# Mutating a nanobody against a thiamine-phosphate synthase

Target, a secondary thiamine-phosphate synthase enzyme from Methanosarcinales: MMAVSTHYLSFSTGGNADIIDITDDVSDALSKSGLSGGTATIFAPGATGAVTTIEYESGLISDLKDMLERIAPQNIEYAHNLKWGDGNGHSHVRAALLGPSLSVPFSGGRMQLGTWQQIIFIDLDNRPRDRKLIVQIVGE

Starting nanobody: QVQLQESGGGLVQAGGSLRLSCAASGNIDGIDSMGWYRQAPGKEREFVAGISSGVATYADSVKGRFTISRDNAKNTVYLQMNSLKPEDTAVYYCAADLVDDDPLYWGQGTQVTVSS

Predicted starting complex, target first:
């Protein structure tokens, strides 16, 4: 018999590729669900947040920020900015490329993450935000 | 359904200071963050400073000179602008984010003019 357990993570972020390790928060939600095996989905509502994994260490955090600036630079013309005047066209493009969600399988009550693999939320906006992520766990 | 009213703009000499205020009214429960943008003649509107419940962020061009603060009891955000330069001359707009990246709500703008 499958169950659905829905949890929320809330925190403030500073924008400009603010990268937050949420692995422990997701693990806590899984523990509270009481489920032993299934899939955990992490979803960031909104158009300027992304969820993925990385080895969470300062060198790779720096490398990821540098890569985002190379492929979707902040200081070029974006049609979004001309239309809406909020200056965050790069934020939307970066978020769309990375994606707002991640699915992580779990068994034995534990996520099947690699040893060097942490779940991160990235605030790609150009301004600070209060974020509320959804952790939805489906399993038994 | 959120209304934003700016005040505090005006004419000031270079090196001087101004304090802008923005009061939010209407359906304010969904406000995530508030901030300031500015638009000089012939330029795109640009981010200046923003504040959420726990974090303040500044554009590089104003860091160290401008300070944003928020009075949640009054639903008001302030921008203290010090060491003003002629290039800070612009219309300053208050803006508010609602939860889930809805479009920004904008004030009508207040003119800041910095004379050399």

The site centres on the target's Arg127, Pro128, Arg129 and Asp130, where a loop becomes a strand. All structures and binding effects here are computational predictions, not laboratory measurements. Numbering is sequential, not by antibody convention. Each step mutates the incumbent, the best binder so far.

## Step 1

In CDR1, Ser33 hydrogen-bonds to the target's Pro128 backbone; in CDR3, Asp101 grazes target Arg129 and Leu104 rests on Arg127. Are Ser33His, Asp101Thr and Leu104Gly tolerated?

Result: No, predicted affinity drops sharply. No reliable pose emerges; histidine may crowd the site, and glycine removes a packing side chain.

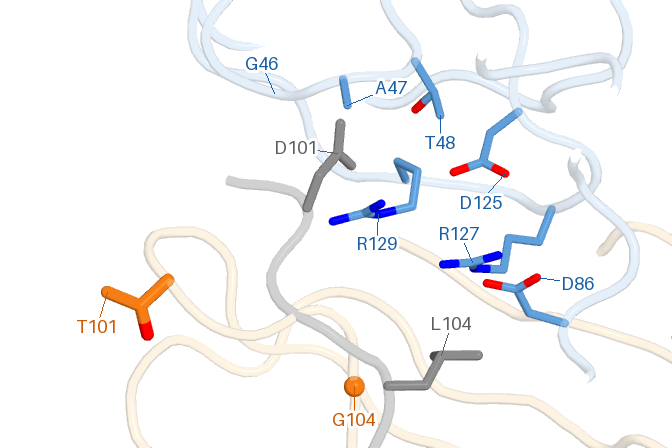
Asp101Thr and Leu104Gly laid onto the earlier pose near Asp86, Arg127 and Arg129, with old side chains gray, new ones orange and target residues blue. Throughout, dashed lines are the polar contacts of just the one model drawn; some don't hold up in repeat predictions, and the text doesn't count them.

## Step 2

Ser33 bonds to target Pro128, the CDR2 Gly54 backbone bonds to target Ser12, and Asp100 brushes target Pro45, Gly46 and Arg129. Do Ser33Asp, Gly54Val and Asp100Glu give tighter, looser or unchanged binding?

Result: Much looser, as modelled. Placement is uncertain, though Asp33 might repel target Asp130.

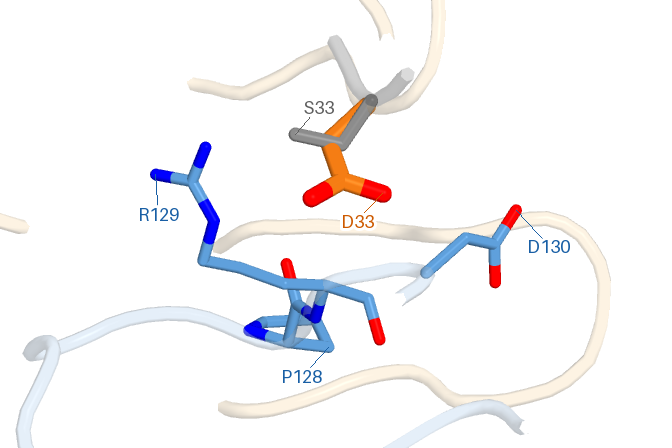
Ser33Asp beside target Pro128, Arg129 and Asp130.

## Step 3

Asp32 salt-bridges target Arg129. Ser52 lies against target Pro128 and Arg129, and Thr57 bonds to the target's Gly14 backbone. How do Asp32Trp, Ser52Glu and Thr57Tyr affect affinity?

Result: Computed affinity decreases greatly. No dependable pose forms, perhaps because every replacement is larger.

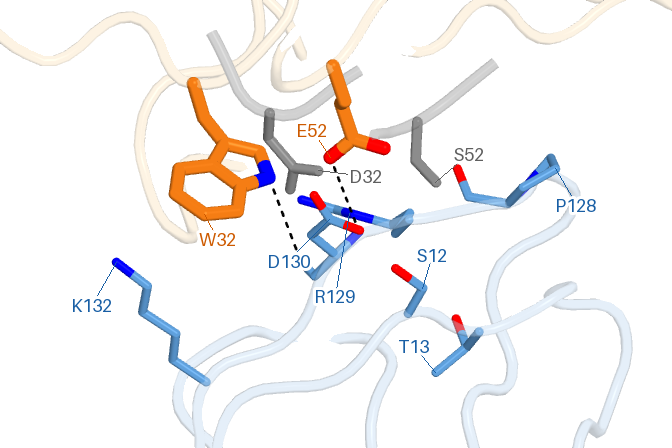
Asp32Trp and Ser52Glu around target Pro128, Arg129 and Asp130.

## Step 4

Ser53 hydrogen-bonds to target Ser12 and Asp130, Thr57 to Gly14, while Leu104 contacts target Arg127. Are Ser53Arg, Thr57Leu and Leu104Arg affinity-enhancing, reducing or neutral?

Result: Strongly affinity-reducing in the prediction, with no trustworthy pose. Losing the bonding hydroxyls may contribute.

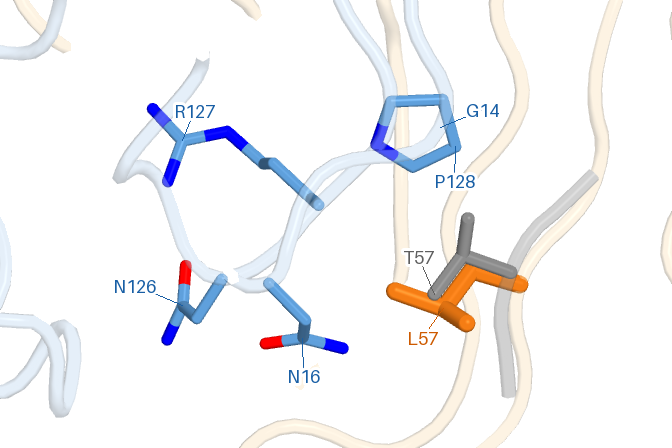
Thr57Leu near target Gly14, Asn16 and Pro128.

## Step 5

Ser52 touches target Pro128 and Arg129; Pro103 has no stable partner. Do Ser52Ala and Pro103Arg affect binding?

Result: They seem to: predicted binding improves, and this becomes the incumbent. Ala52 preserves the packing, Arg103 meets target Trp84, and binder Asp102 gains target Gly46 and Ala47. Arginine suits aromatic surfaces, and removing proline may free CDR3.

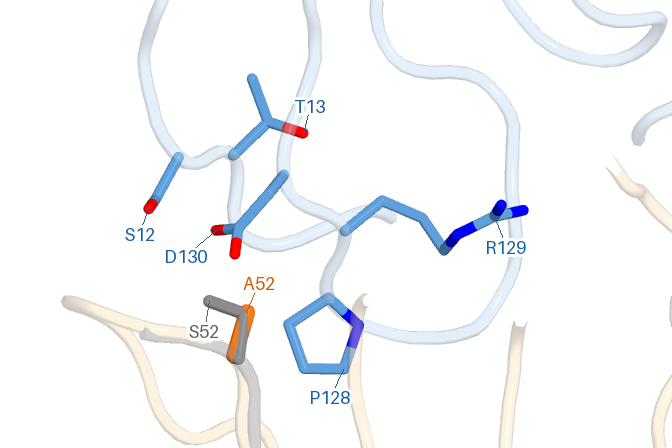
Ser52Ala beside target Pro128 and Arg129.

## Step 6

Asp97 salt-bridges target Arg127 and Arg129, and Leu104 leans on Arg127. Does affinity survive Asp97Ser and Leu104Met?

Result: No, much is lost in the model. Met104 adds contact with target Asp86, but Ser97 trades the salt bridges for hydrogen bonding to Arg127, probably a poor exchange.

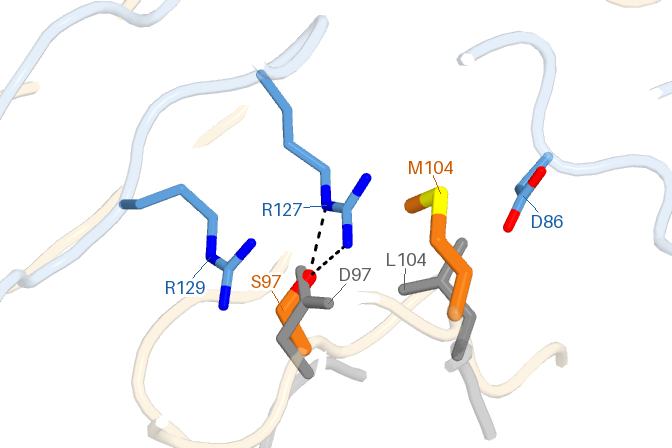
Asp97Ser and Leu104Met with target Asp86, Arg127 and Arg129.

## Step 7

Ala52 sits on target Pro128 and Arg129, Arg103 on target Trp84. What is the verdict on Ala52Ser and Arg103Lys?

Result: Looser predicted binding. Ser52 bonds to target Asp130, but Lys103 misses Trp84, suggesting that positive charge alone cannot replace arginine's flat guanidinium group.

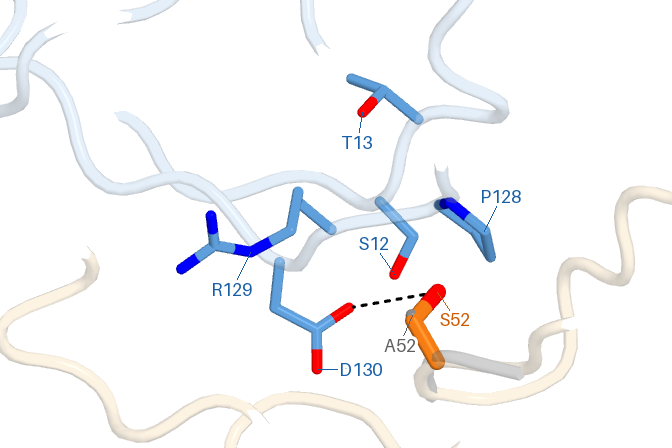
Ala52Ser near target Pro128, Arg129 and Asp130.

## Step 8

Gly54 and Leu98 make backbone bonds to target Ser12 and Arg129 respectively. Val55 covers target Ser12, Thr13 and Pro128, and Leu104 touches Arg127. What do Gly54Asp, Val55Leu, Leu98Ile and Leu104Arg do to affinity?

Result: Expected affinity falls steeply. Both backbone bonds disappear. Arg104 salt-bridges target Asp125 but approaches Arg127 and Arg129, which probably repel it.

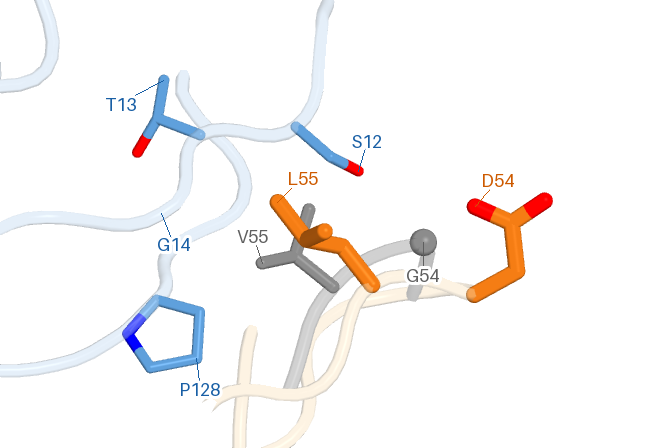
Val55Leu and Gly54Asp along target Ser12, Thr13 and Gly14.

## Step 9

Asp32 pairs with target Arg129 but lies near the like-charged Asp130. Ser33, Ser53 and Gly54 bond to target Pro128, Asp130 and Ser12 respectively. How would you categorise Asp32Ser, Ser33Thr, Ser53Thr and Gly54Asp?

Result: Affinity-enhancing, by prediction, and all are carried forward. Ser32 bonds to Asp130, Thr33 bonds to target Arg127, and Thr53 and Asp54 keep their predecessors' bonds. Relieving repulsion may outweigh the lost salt bridge, though no mutation is isolated.

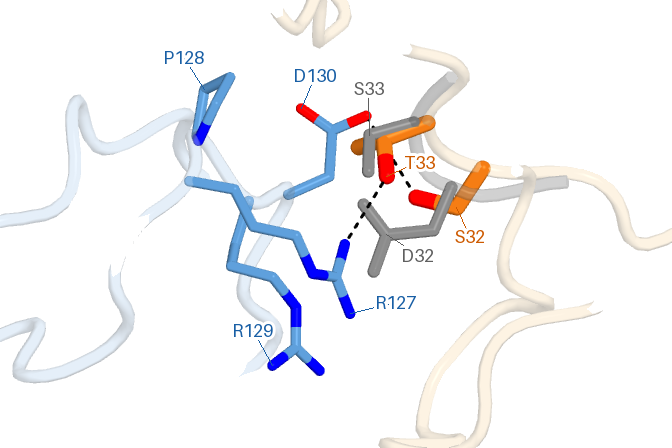
Ser33Thr and Asp32Ser facing target Arg127, Arg129 and Asp130.

## Step 10

Thr33 bonds to target Arg127, and Thr57 to the target's Gly14 backbone. Do Thr33Tyr and Thr57Ile change binding?

Result: Apparently: modelled binding weakens greatly. Both newcomers contact target Pro128, but the hydrogen bonds vanish. Isoleucine has no hydroxyl to offer Gly14, and tyrosine may be too bulky.

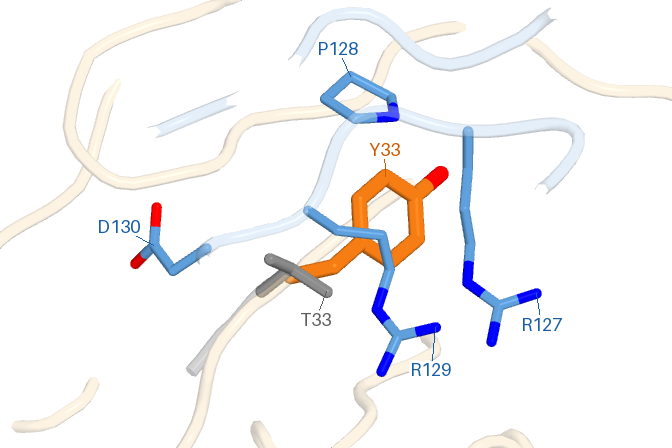
Thr33Tyr against target Arg127 and Pro128.

## Step 11

Thr53 bonds to target Asp130, while Asp101 skims target Arg127 and Arg129. Are Thr53Ser and Asp101Leu tolerated?

Result: No, predicted affinity is lost. Ser53 keeps the bonds, Leu101 finds no partner, and binder Thr33 leaves the arginines. Leucine may suit these charged surroundings poorly.

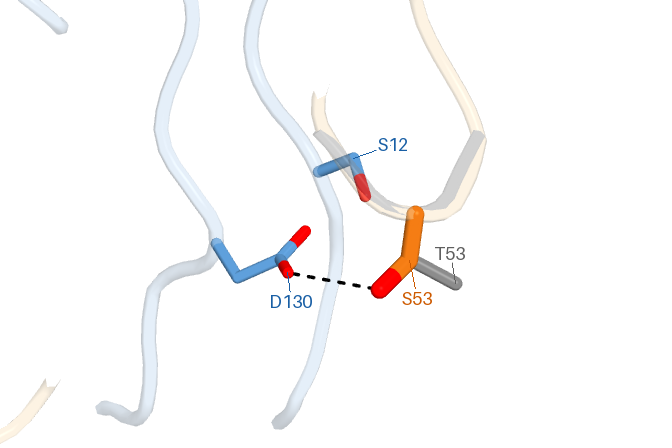
Thr53Ser with target Ser12 and Asp130.

## Step 12

Ala56 has no lasting contact, Asp97 bridges target Arg127 and Arg129, Asp100 grazes target Lys132, and Arg103 touches target Trp84. Tighter, looser or the same with Ala56Thr, Asp97Ser, Asp100Asn and Arg103Pro?

Result: Looser, as computed. Asn100 gains target Pro45 and a bond to the Lys132 backbone, which apparently cannot offset losing the salt bridges and Trp84. Thr56 stays unengaged.

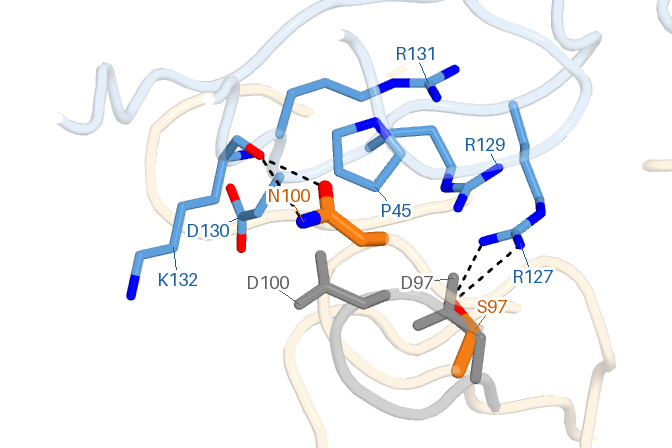
Asp100Asn and Asp97Ser among target Pro45, Arg127, Arg129 and Lys132.

## Step 13

Gly50 just reaches target Pro128, the Asp54 backbone bonds to target Ser12, and Asp97 bridges target Arg127 and Arg129. What is the effect of Gly50Ala, Asp54Met and Asp97Glu?

Result: Predicted affinity decreases markedly, although Ala50 and Met54 add packing and Glu97 retains the bridges. The longer acid nears target Asp125, and binder Phe47 loses Pro128, hinting at repulsion and crowding.

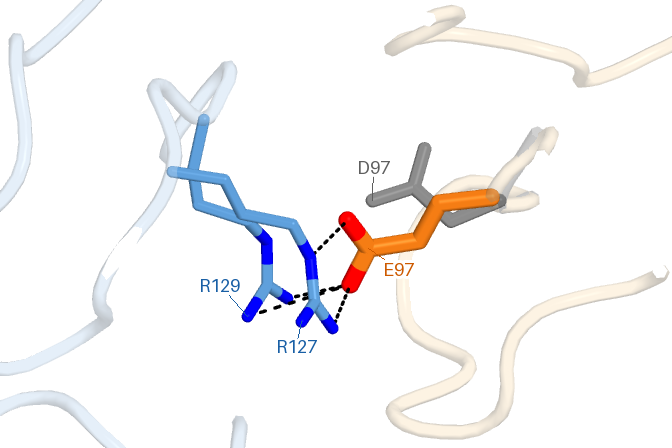
Asp97Glu with target Arg127 and Arg129.

## Step 14

Ser32 bonds to target Asp130, and Arg103 rests on target Trp84. Do Ser32Pro and Arg103Ser enhance affinity, reduce it or leave it unchanged?

Result: They greatly reduce it in the model. Both contacts go, plausibly because proline cannot donate a hydrogen bond and serine is too short to reach Trp84.

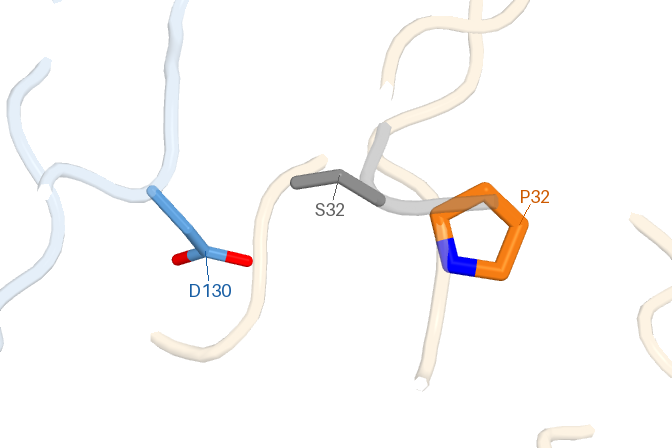
Ser32Pro beside target Asp130.

## Step 15

In CDR3, Val99 lacks a consistent partner, Asp100 brushes target Lys132, and Asp101 brushes target Arg127 and Arg129. Do Val99Leu, Asp100Asn and Asp101Ser affect binding?

Result: They seem to: predicted binding improves, making a new incumbent. Leu99 lies along target Asp130, Arg131 and Lys132, Asn100 meets target Pro45, and the Ser101 backbone bonds to Arg129. This broader contact probably helps, even though binder Thr33 loses the arginines.

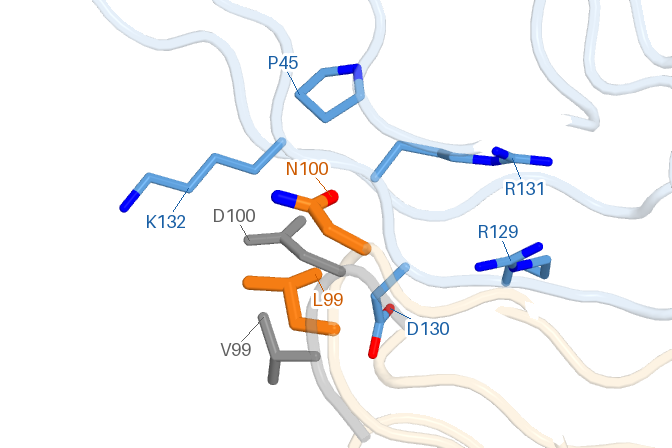
Asp100Asn and Val99Leu near target Pro45, Asp130, Arg131 and Lys132.

## Step 16

Ala52 touches target Pro128 and Arg129, and Asp97 bridges target Arg127 and Arg129. Asp102 also pairs with Arg129 while contacting target Gly46, Ala47 and His92. Are Ala52Tyr, Asp97Gln and Asp102Tyr tolerated?

Result: No, expected affinity collapses, leaving no credible pose. Removing both acids while adding bulky rings is a likely cause.

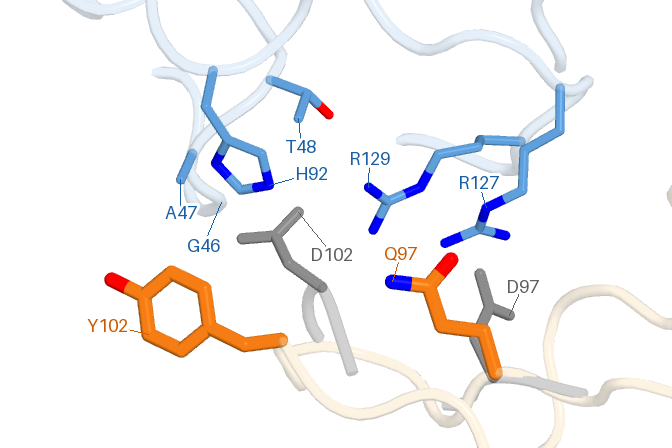
Asp102Tyr and Asp97Gln laid onto the earlier pose near target Ala47, His92, Arg127 and Arg129.

## What the target favors

The best design, from step 15, combines the mutations of steps 5, 9 and 15. Its modelled interface is confident and its predicted binding far better than the start's.

Final nanobody: QVQLQESGGGLVQAGGSLRLSCAASGNIDGISTMGWYRQAPGKEREFVAGIATDVATYADSVKGRFTISRDNAKNTVYLQMNSLKPEDTAVYYCAADLLNSDRLYWGQGTQVTVSS

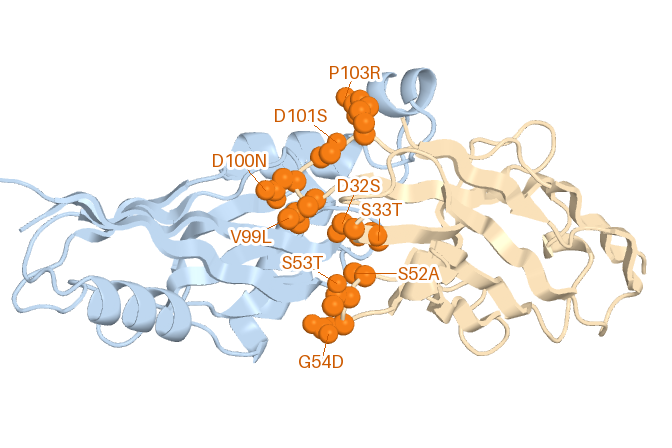
The final complex, target pale blue and binder pale orange, with mutated side chains as orange spheres.

Since mutations always come in groups, individual preferences are inferences. The predictions favor aspartates at binder positions 97 and 102 against the target's Arg127 and Arg129, and small hydroxyl residues at 32 and 53 for target Asp130. They also favor a small residue at 52 beside target Pro128, Thr57 for the target's Gly14 backbone, Leu99 along the target strand and Arg103 on target Trp84. Binder Phe47 and Leu104 cover Arg127, while framework Tyr37 and Trp106 contact target Asp86.

The predictions disfavor bulky residues at 33, 52 and 57, arginine at 104, and neutralising or lengthening Asp97.